# Mutations in an antibody Fv directed at adenosylmethionine decarboxylase

The target, adenosylmethionine decarboxylase: MARIQAIIGLIKDCSLEKLENIALMEGMLEKAAKLMDLTLLKTVSHKFSPQGLTAVALLAESHIAIHTYPEENSIFVEVMSCGRGDAKKVLEFMENMLGGKAEIVLDKIIGGE

The starting Fv, with heavy and light chains each numbered sequentially: VH: QVQLVQSGAEVKKPGASVKVSCKASGYTFTDYAIHWVRQAPGQGLEWMGYIFAKYGTAKYNEKFRGKATMTSDTSASTAYMELSSLRSDDTAVYYCARPREGKEAWAYWGQGTTVTVSS VL: DIVMTQSPSTLSASVGDRVTITCKASQDFGAELAWYQQKPGKAPKLLISDADDLESGVPSRFSGSGSGTEFTLTISSLQPDDFATYFCQQYPGNSHTFGQGTKLEIK

Predicted complex (target, then binder):
């Protein structure tokens, strides 16, 4: 049975300018995939009115999803990893880029005991 | 093609104010913040702050809080930066700038506006 | 606040030389760093973003490297057009701090 690490994080006090920039958020997901040494297959995103966006990066056997909440200067991040790459480094990267403070909400290993 | 075109040079006396404009074209004005940068004669670059037209909100470098006021007019695709209570050490070139699409670094710059404050 | 220190402040070099300009940060901020070239009377021109991403249209003799607290800009074979002042800029979050600049002069 595959062993998967699931991490959910909330990053608060982020840069409003950056959270609203869909192209920058897509680029952030691409860099996160590279940081995990995983192949990015496809990115799907949607910008909502009046604010906020959702983006999902489909990786080989994993994914990274984000939901921005510009009205709260925050971003919700979900990382599922097949045990390769360090999902916590993704949150650290995003925290630094966005200027916020990350809180790990969930960190679980699923399957493979 | 993205362009940022600034208003012309200004000569002012101490105590006056000045309002520099930065007219944007070639993109959706509300999609990007416009940043302002100061360069005193023979000196380096200093970030002053930005205006984000989508929200009508400004963010300031604390050094310039109370000295600079950043606003925008979405219908004119124009950002403004006003300096109050001018002093001789406000003499500088003032630039507006915007990041490249999908990047954080500033690929697009206005041509600069020279503000000279002399008695 | 992150302080960015460039070295050297002035660099004299000849056409064809390999030159390296260093930018050091007072604390680790990752790789949110750009390099700009500025000629007298002109706006800065973006050369490199995110420490090592060469801007489209910038000659390949320019390269960047580094992360954390130390970053370098390298010009592999200096050309006459390269004599200018160079600035680094860090931009994590809402922070925007420039190094004090490096003036590259003809020897």
């Amino acid at each position: 049975m595959a062993r998967i690490q699931a991490i959910i994080g909330l990053i608060k006090d982020c840069s409003l300018e950056k959270l609203e920039n869909i192209a920058l958020m897509e680029g952030m997901l691409e860099k996160a995939a590279k940081l995990m040494d995983l192949t990015l297959l496809k990115t799907v995103s949607h910008k909502f009115s009046p604010q906020g966006l959702t983006a999902v990066a489909l990786l080989a056997e994993s994914h990274i999803a984000i939901h921005t909440y510009p009205e709260e200067n925050s971003i919700f991040v979900e990382v599922m990893s097949c045990g390769r790459g360090d999902a916590k480094k993704v949150l650290e990267f995003m925290e630094n880029m966005l200027g916020g403070k990350a809180e790990i909400v969930l960190d679980k290993i699923i399957g493979g005991e | 093609q993205v362009q940022l075109v600034q208003s012309g040079a200004e000569v002012k006396k101490p105590g006056a104010s000045v309002k520099v404009s930065c007219k944007a074209s070639g993109y959706t004005f509300t999609d990007y913040a416009i940043h302002w940068v100061r360069q005193a004669p023979g000196q380096g670059l200093e970030w002053m702050g930005y205006i984000f037209a989508k929200y009508g909100t400004a963010k300031y470098n604390e050094k310039f809080r109370g000295k600079a006021t950043m606003t925008s007019d979405t219908s004119a695709s124009t950002a403004y930066m006003e300096l109050s209570s001018l002093r001789s050490d406000d003499t500088a070139v003032y630039y507006c700038a915007r990041p490249r699409e999908g990047k954080e670094a500033w690929a697009y710059w206005g041509q600069g506006t020279t503000v000279t404050v002399s008695s | 606040d992150i302080v960015m220190t460039q070295s050297p402040s002035t660099l004299s070099a000849s056409v064809g030389d390999r030159v390296t300009i260093t930018c050091k940060a007072s604390q680790d901020f990752g790789a949110e760093l750009a390099w700009y070239q500025q000629k007298p009377g002109k706006a800065p021109k973006l050369l490199i973003s995110d420490a090592d991403d060469l801007e489209s249209g910038v000659p390949s003799r320019f390269s960047g490297s580094g992360s954390g607290t130390e970053f370098t800009l390298t010009i592999s074979s200096l050309q006459p057009d390269d004599f200018a002042t160079y600035f680094c800029q860090q931009y994590p979050g809402n922070s925007h701090t420039f190094g004090q600049g490096t003036k590259l002069e003809i020897k």

All structures and binding outcomes here are computed predictions, not experimental measurements.

## Heavy Y50V/G102S and light G93E

In the starting template, heavy Y50 grazes target E17, and heavy G102 skirts target N21, A23 and L24. The light G93 backbone hydrogen-bonds to target K18 and M97. The mutant is predicted to be a severely compromised binder. No reliable complex emerges, so contacts cannot apportion the blame.

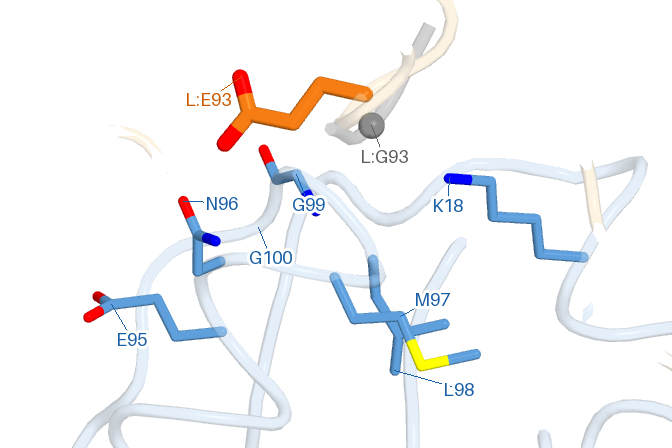
Light G93E overlaid on the template's pose near target K18 and M97, with old residues gray, new ones orange and the target blue. In every panel, a dashed line is a polar contact in that particular model; the text follows the consensus of the predictions, so the two can differ.

## Light G30D

Light G30, in CDR-L1, only brushes target N96. With aspartate, predicted association seems to hold, and the template stays. The new side chain meets target F93, while the salt bridge to target K31 passes from light D50 to light E32, suggesting an even exchange.

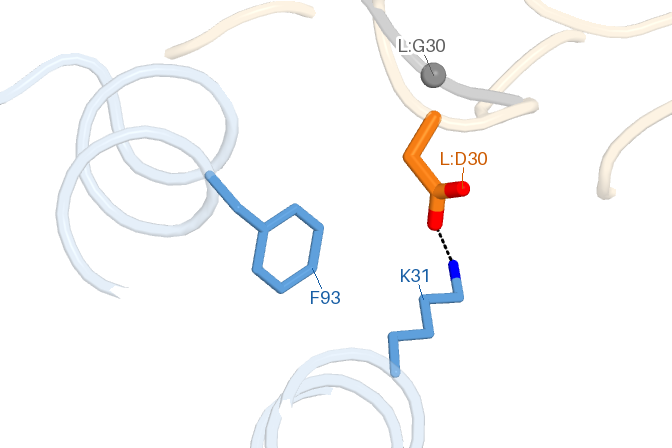
Light G30D near target K31 and F93, with the template overlaid on the new pose.

## Heavy E104M

Heavy E104, in CDR-H3, lies against target K18, L24 and M97, forming a salt bridge with the lysine. The prediction is strongly favorable, and this mutant becomes the template. Methionine contacts target E17, K18 and L24, and light E32 takes over the salt bridge. A nonpolar side chain probably suits a site flanked by leucine and glutamate better than an acid does.

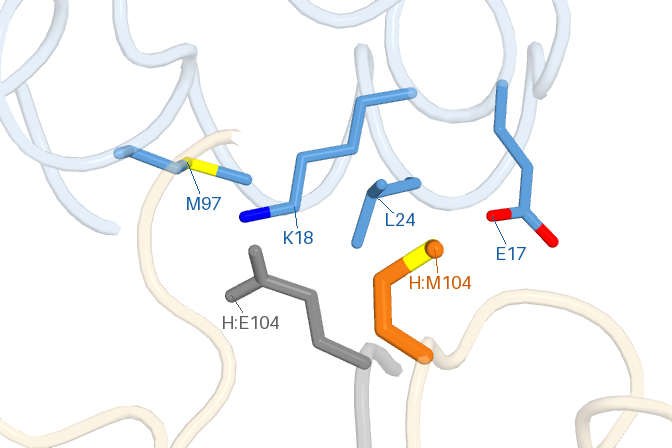
Heavy E104M among target E17, K18, L24 and M97.

## Heavy T57K and light A31D/P92F

Heavy T57 scarcely reaches target L16, light A31 has no lasting contact, and light P92 grazes target K18, N96 and M97. The mutant is modelled as an improved binder and becomes the template.

Heavy K57 rests on target L16 and hydrogen-bonds to target N73 and the E71 backbone. Light D31 forms a salt bridge with target K31, and light F92 covers target N96 and M97. Each plausibly helps, but none is tested alone here.

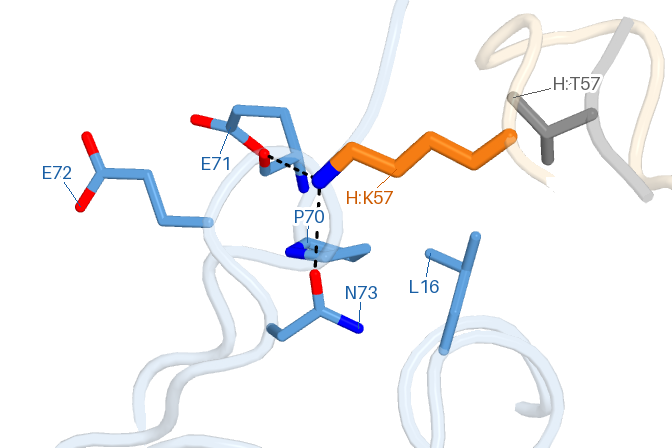
Heavy T57K beside target L16, E71 and N73.

## Heavy Y55N and light G93W/N94Q

Heavy Y55 spans target L16, E20, Q51, P70 and E71, hydrogen-bonding to E20. Light G93 bonds to target K18 and M97, and light N94 touches target S15. Predicted association seems to deteriorate sharply. Heavy N55 offers only a hydrogen bond to target N73, and the backbone bond to target M97 shifts from light W93 to light Q94. New packing by these two apparently cannot compensate.

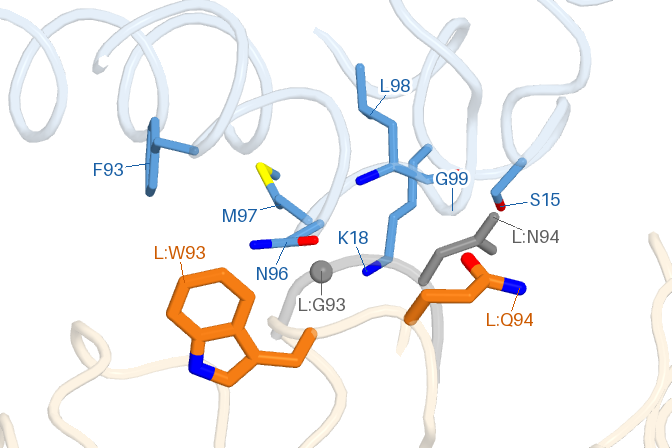
Light G93W/N94Q near target K18, M97 and G99, with the template overlaid on the new pose.

## Heavy F52P/Y55T/G102S

In CDR-H2, heavy F52 covers target L16, E17 and E20 beside the broad footprint of heavy Y55. Heavy G102 skims target N21 and A23. The computed effect is strongly unfavorable. The complex cannot be placed reliably, possibly because two aromatic rings disappear together.

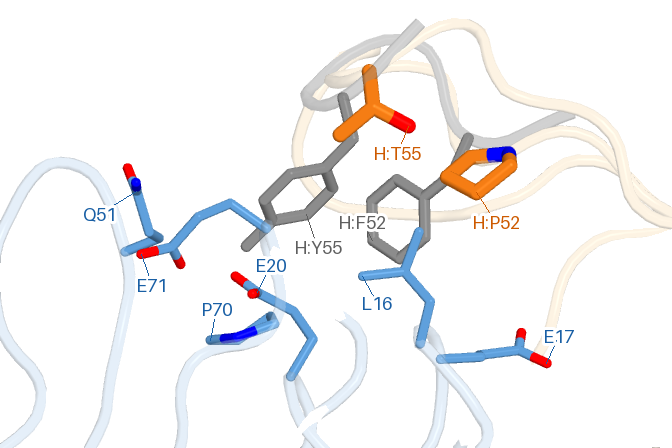
Heavy F52P/Y55T overlaid on the template's pose near target L16, E17 and E20.

## Light G93Y

Light G93, in CDR-L3, holds target K18 and M97 through its backbone. The tyrosine mutant behaves as a much weaker binder in the prediction. This position loses both hydrogen bonds, although light F92 gains one to target K18. Glycine probably permits a close approach or backbone shape that larger residues hinder.

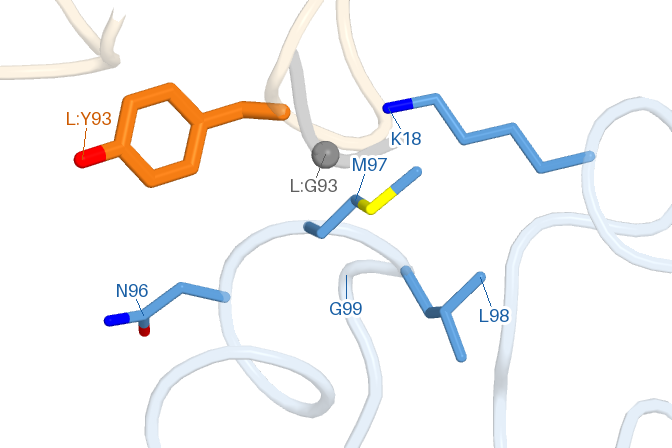
Light G93Y beside target K18, N96 and M97.

## Heavy M104I and light F29V

Heavy M104 contacts target E17, K18 and L24, whereas light F29 now has no stable partner. Predicted association seems to improve, and both mutations enter the template.

Isoleucine keeps the same neighbors, and valine makes no lasting contact. Hydrogen bonds form from the heavy K103 backbone to target N21 and from light H96 to target E17. Branched isoleucine may settle the loop, though its contribution is not isolated.

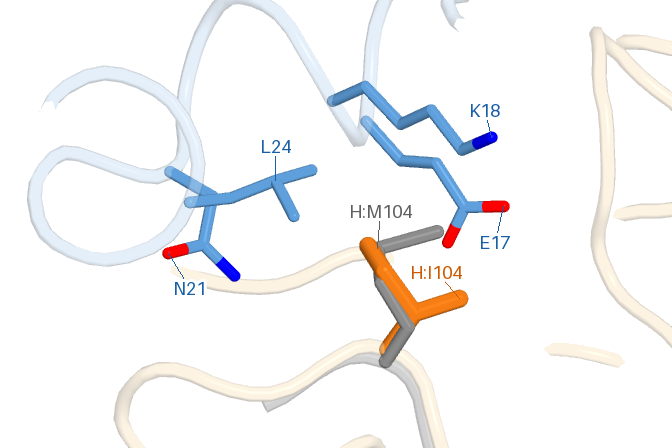
Heavy M104I among target E17, K18, N21 and L24.

## Light V29I/N94Q

Light V29 lacks a steady contact, and light N94 rests against target S15. The pair has essentially no predicted effect and is not kept. Glutamine adds hydrogen bonds to the backbones of target D13 and G99, perhaps offset by the cost of ordering a longer side chain.

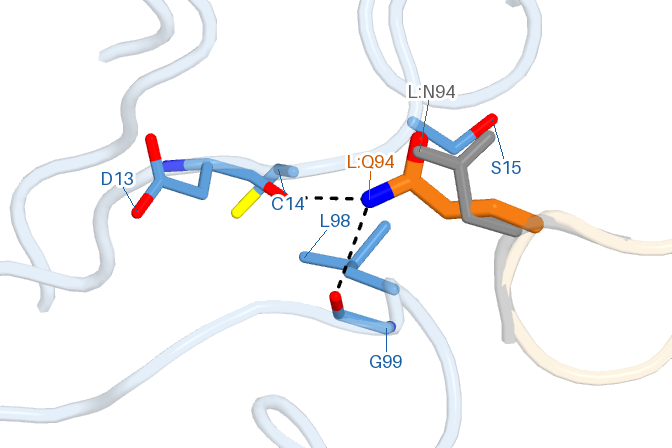
Light N94Q near target D13, S15 and G99.

## Heavy K57H

Heavy K57 touches target L16 and hydrogen-bonds to target E71 and N73. The mutant is predicted to be a compromised binder. Histidine keeps the leucine contact but loses both bonds, probably because it lacks lysine's reach.

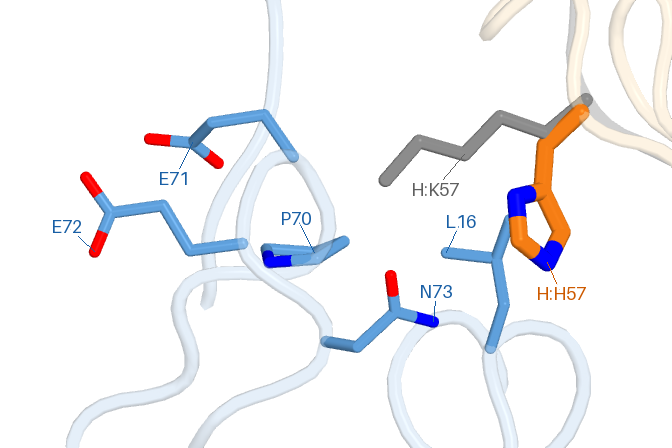
Heavy K57H beside target L16, E71 and N73.

## Heavy F52H/Y55L and light G93I

Both heavy-chain rings cover target L16 and E20, while light G93 bonds to target K18 and M97. Modelled association seems to deteriorate greatly. No dependable pose results, plausibly because both patches are disturbed at once.

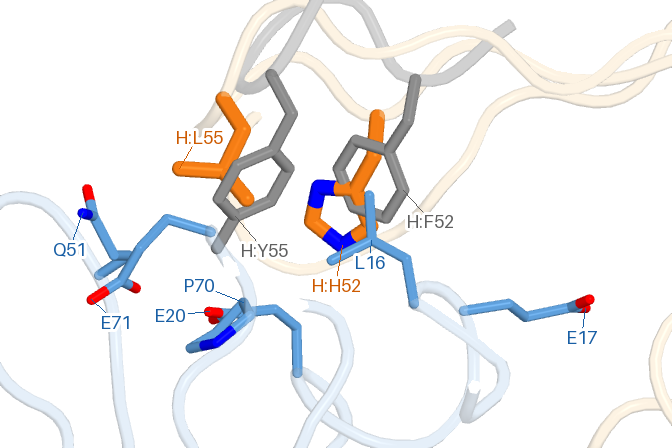
Heavy F52H/Y55L near target L16, E17 and E20.

## Heavy F52W/Y55R and light Y91F

Heavy F52 and Y55 share target L16 and E20, and the light Y91 backbone bonds to target K18. The prediction is strongly unfavorable. Light F91 preserves its bond, but heavy W52 touches only target E17, and heavy R55 merely hydrogen-bonds to target Q51. Lost packing around target L16 is a likely cause.

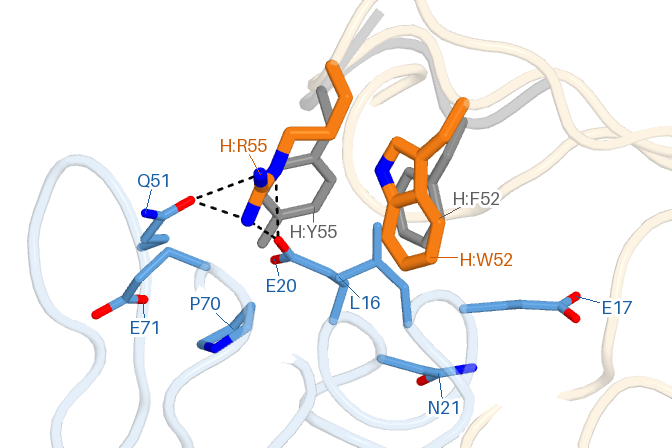
Heavy F52W/Y55R near target L16, E17 and Q51, with the template overlaid on the new pose.

## Heavy F52L

Heavy F52 lies across target L16, E17 and E20. The leucine mutant is computed to be a poorer binder. It loses target E17, suggesting that this helical surface needs the ring's breadth as well as its hydrophobicity.

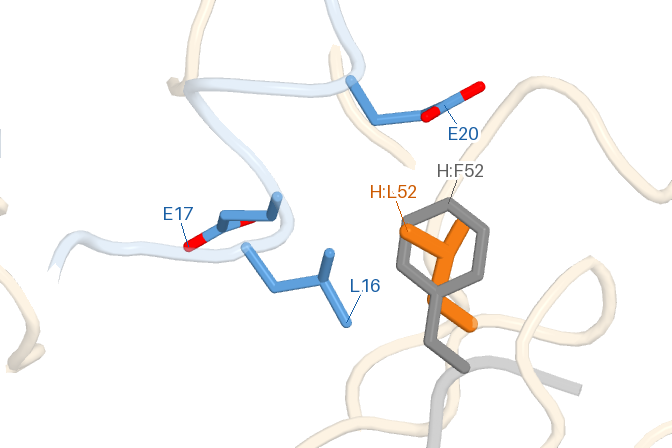
Heavy F52L against target L16, E17 and E20.

## Heavy G102D

Heavy G102 makes only glancing contact with target N21 and A23. Predicted association seems to hold, and the template is unchanged. Aspartate settles against target A23, so this peripheral position apparently has room for a side chain.

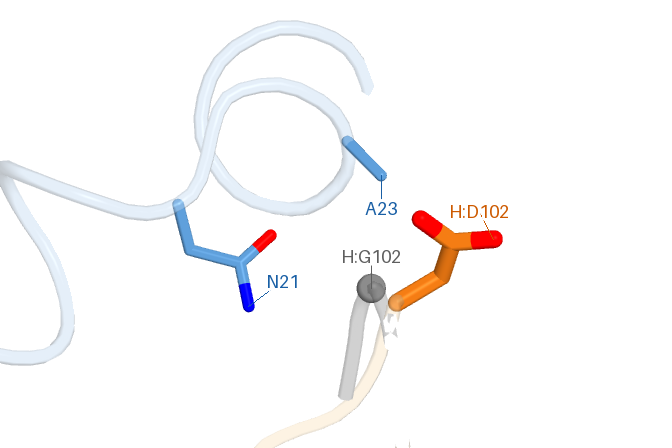
Heavy G102D beside target N21 and A23.

## Heavy Y55H/K103S and light G93M

Heavy Y55 hydrogen-bonds to target E20, heavy K103 to target N21, and light G93 to target K18 and M97. The modelled effect is strongly unfavorable. Both heavy positions retain most or all of their contacts, but target M97 loses its bond to light residue 93 and its packing with light F92. Replacing glycine is thus the likeliest cause, though unproven.

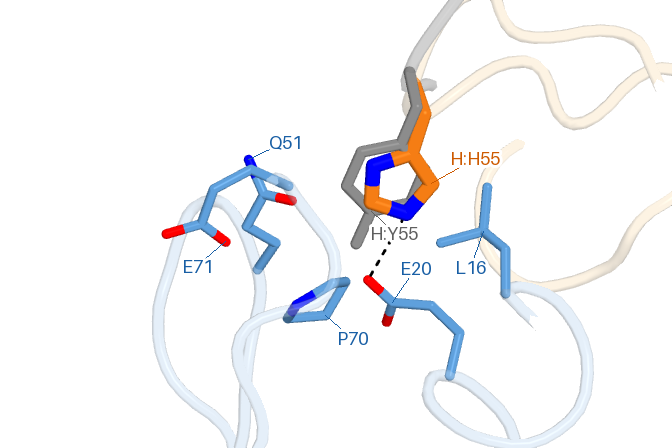
Heavy Y55H among target L16, E20, Q51 and P70.

## Heavy G102V/I104F

Heavy G102 skims target N21 and A23, and heavy I104 contacts target E17, K18 and L24. The mutant is predicted to be a badly compromised binder. Valine hardly engages, phenylalanine misses target L24, and the hydrogen bonds from heavy K103 and light H96 disappear. The ring may fit poorly, although valine could also contribute.

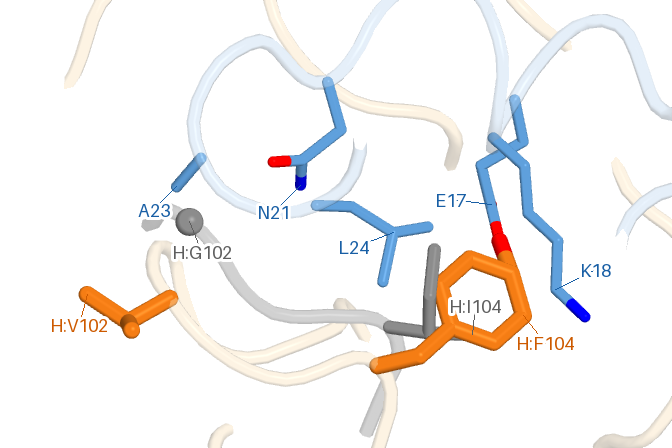
Heavy G102V/I104F near target E17, K18, A23 and L24.

## The resulting design

The best predicted binder, far ahead of the start, carries heavy T57K/E104I and light F29V/A31D/P92F: VH: QVQLVQSGAEVKKPGASVKVSCKASGYTFTDYAIHWVRQAPGQGLEWMGYIFAKYGKAKYNEKFRGKATMTSDTSASTAYMELSSLRSDDTAVYYCARPREGKIAWAYWGQGTTVTVSS VL: DIVMTQSPSTLSASVGDRVTITCKASQDVGDELAWYQQKPGKAPKLLISDADDLESGVPSRFSGSGSGTEFTLTISSLQPDDFATYFCQQYFGNSHTFGQGTKLEIK

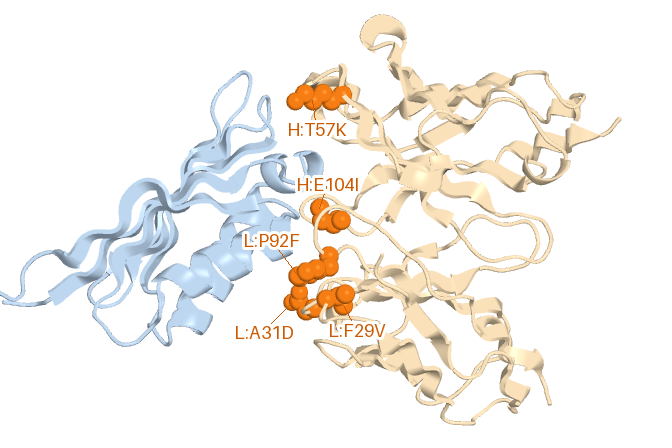
The final complex, with the target pale blue, the binder pale orange and side chains differing from the start as orange spheres.

## What the target asks of a binder

The predictions favor heavy F52 and Y55 as aromatic cover for target L16 and E20, a long hydrogen-bond donor at heavy 57, and a nonaromatic hydrophobic residue at heavy 104, against target L24. In the light chain they favor glycine at 93, whose backbone engages target K18 and M97. An acid at light 31 and an aromatic ring at light 92 also appear useful, though they are supported only in combination.

They disfavor shrinking heavy F52, shortening heavy K57 and placing glutamate at heavy 104. Every mutant that replaces light G93 or heavy Y55 is predicted to bind far worse, although the tyrosine is never changed alone. Added contacts at light 30, light 94 and heavy 102 bring no clear predicted gain.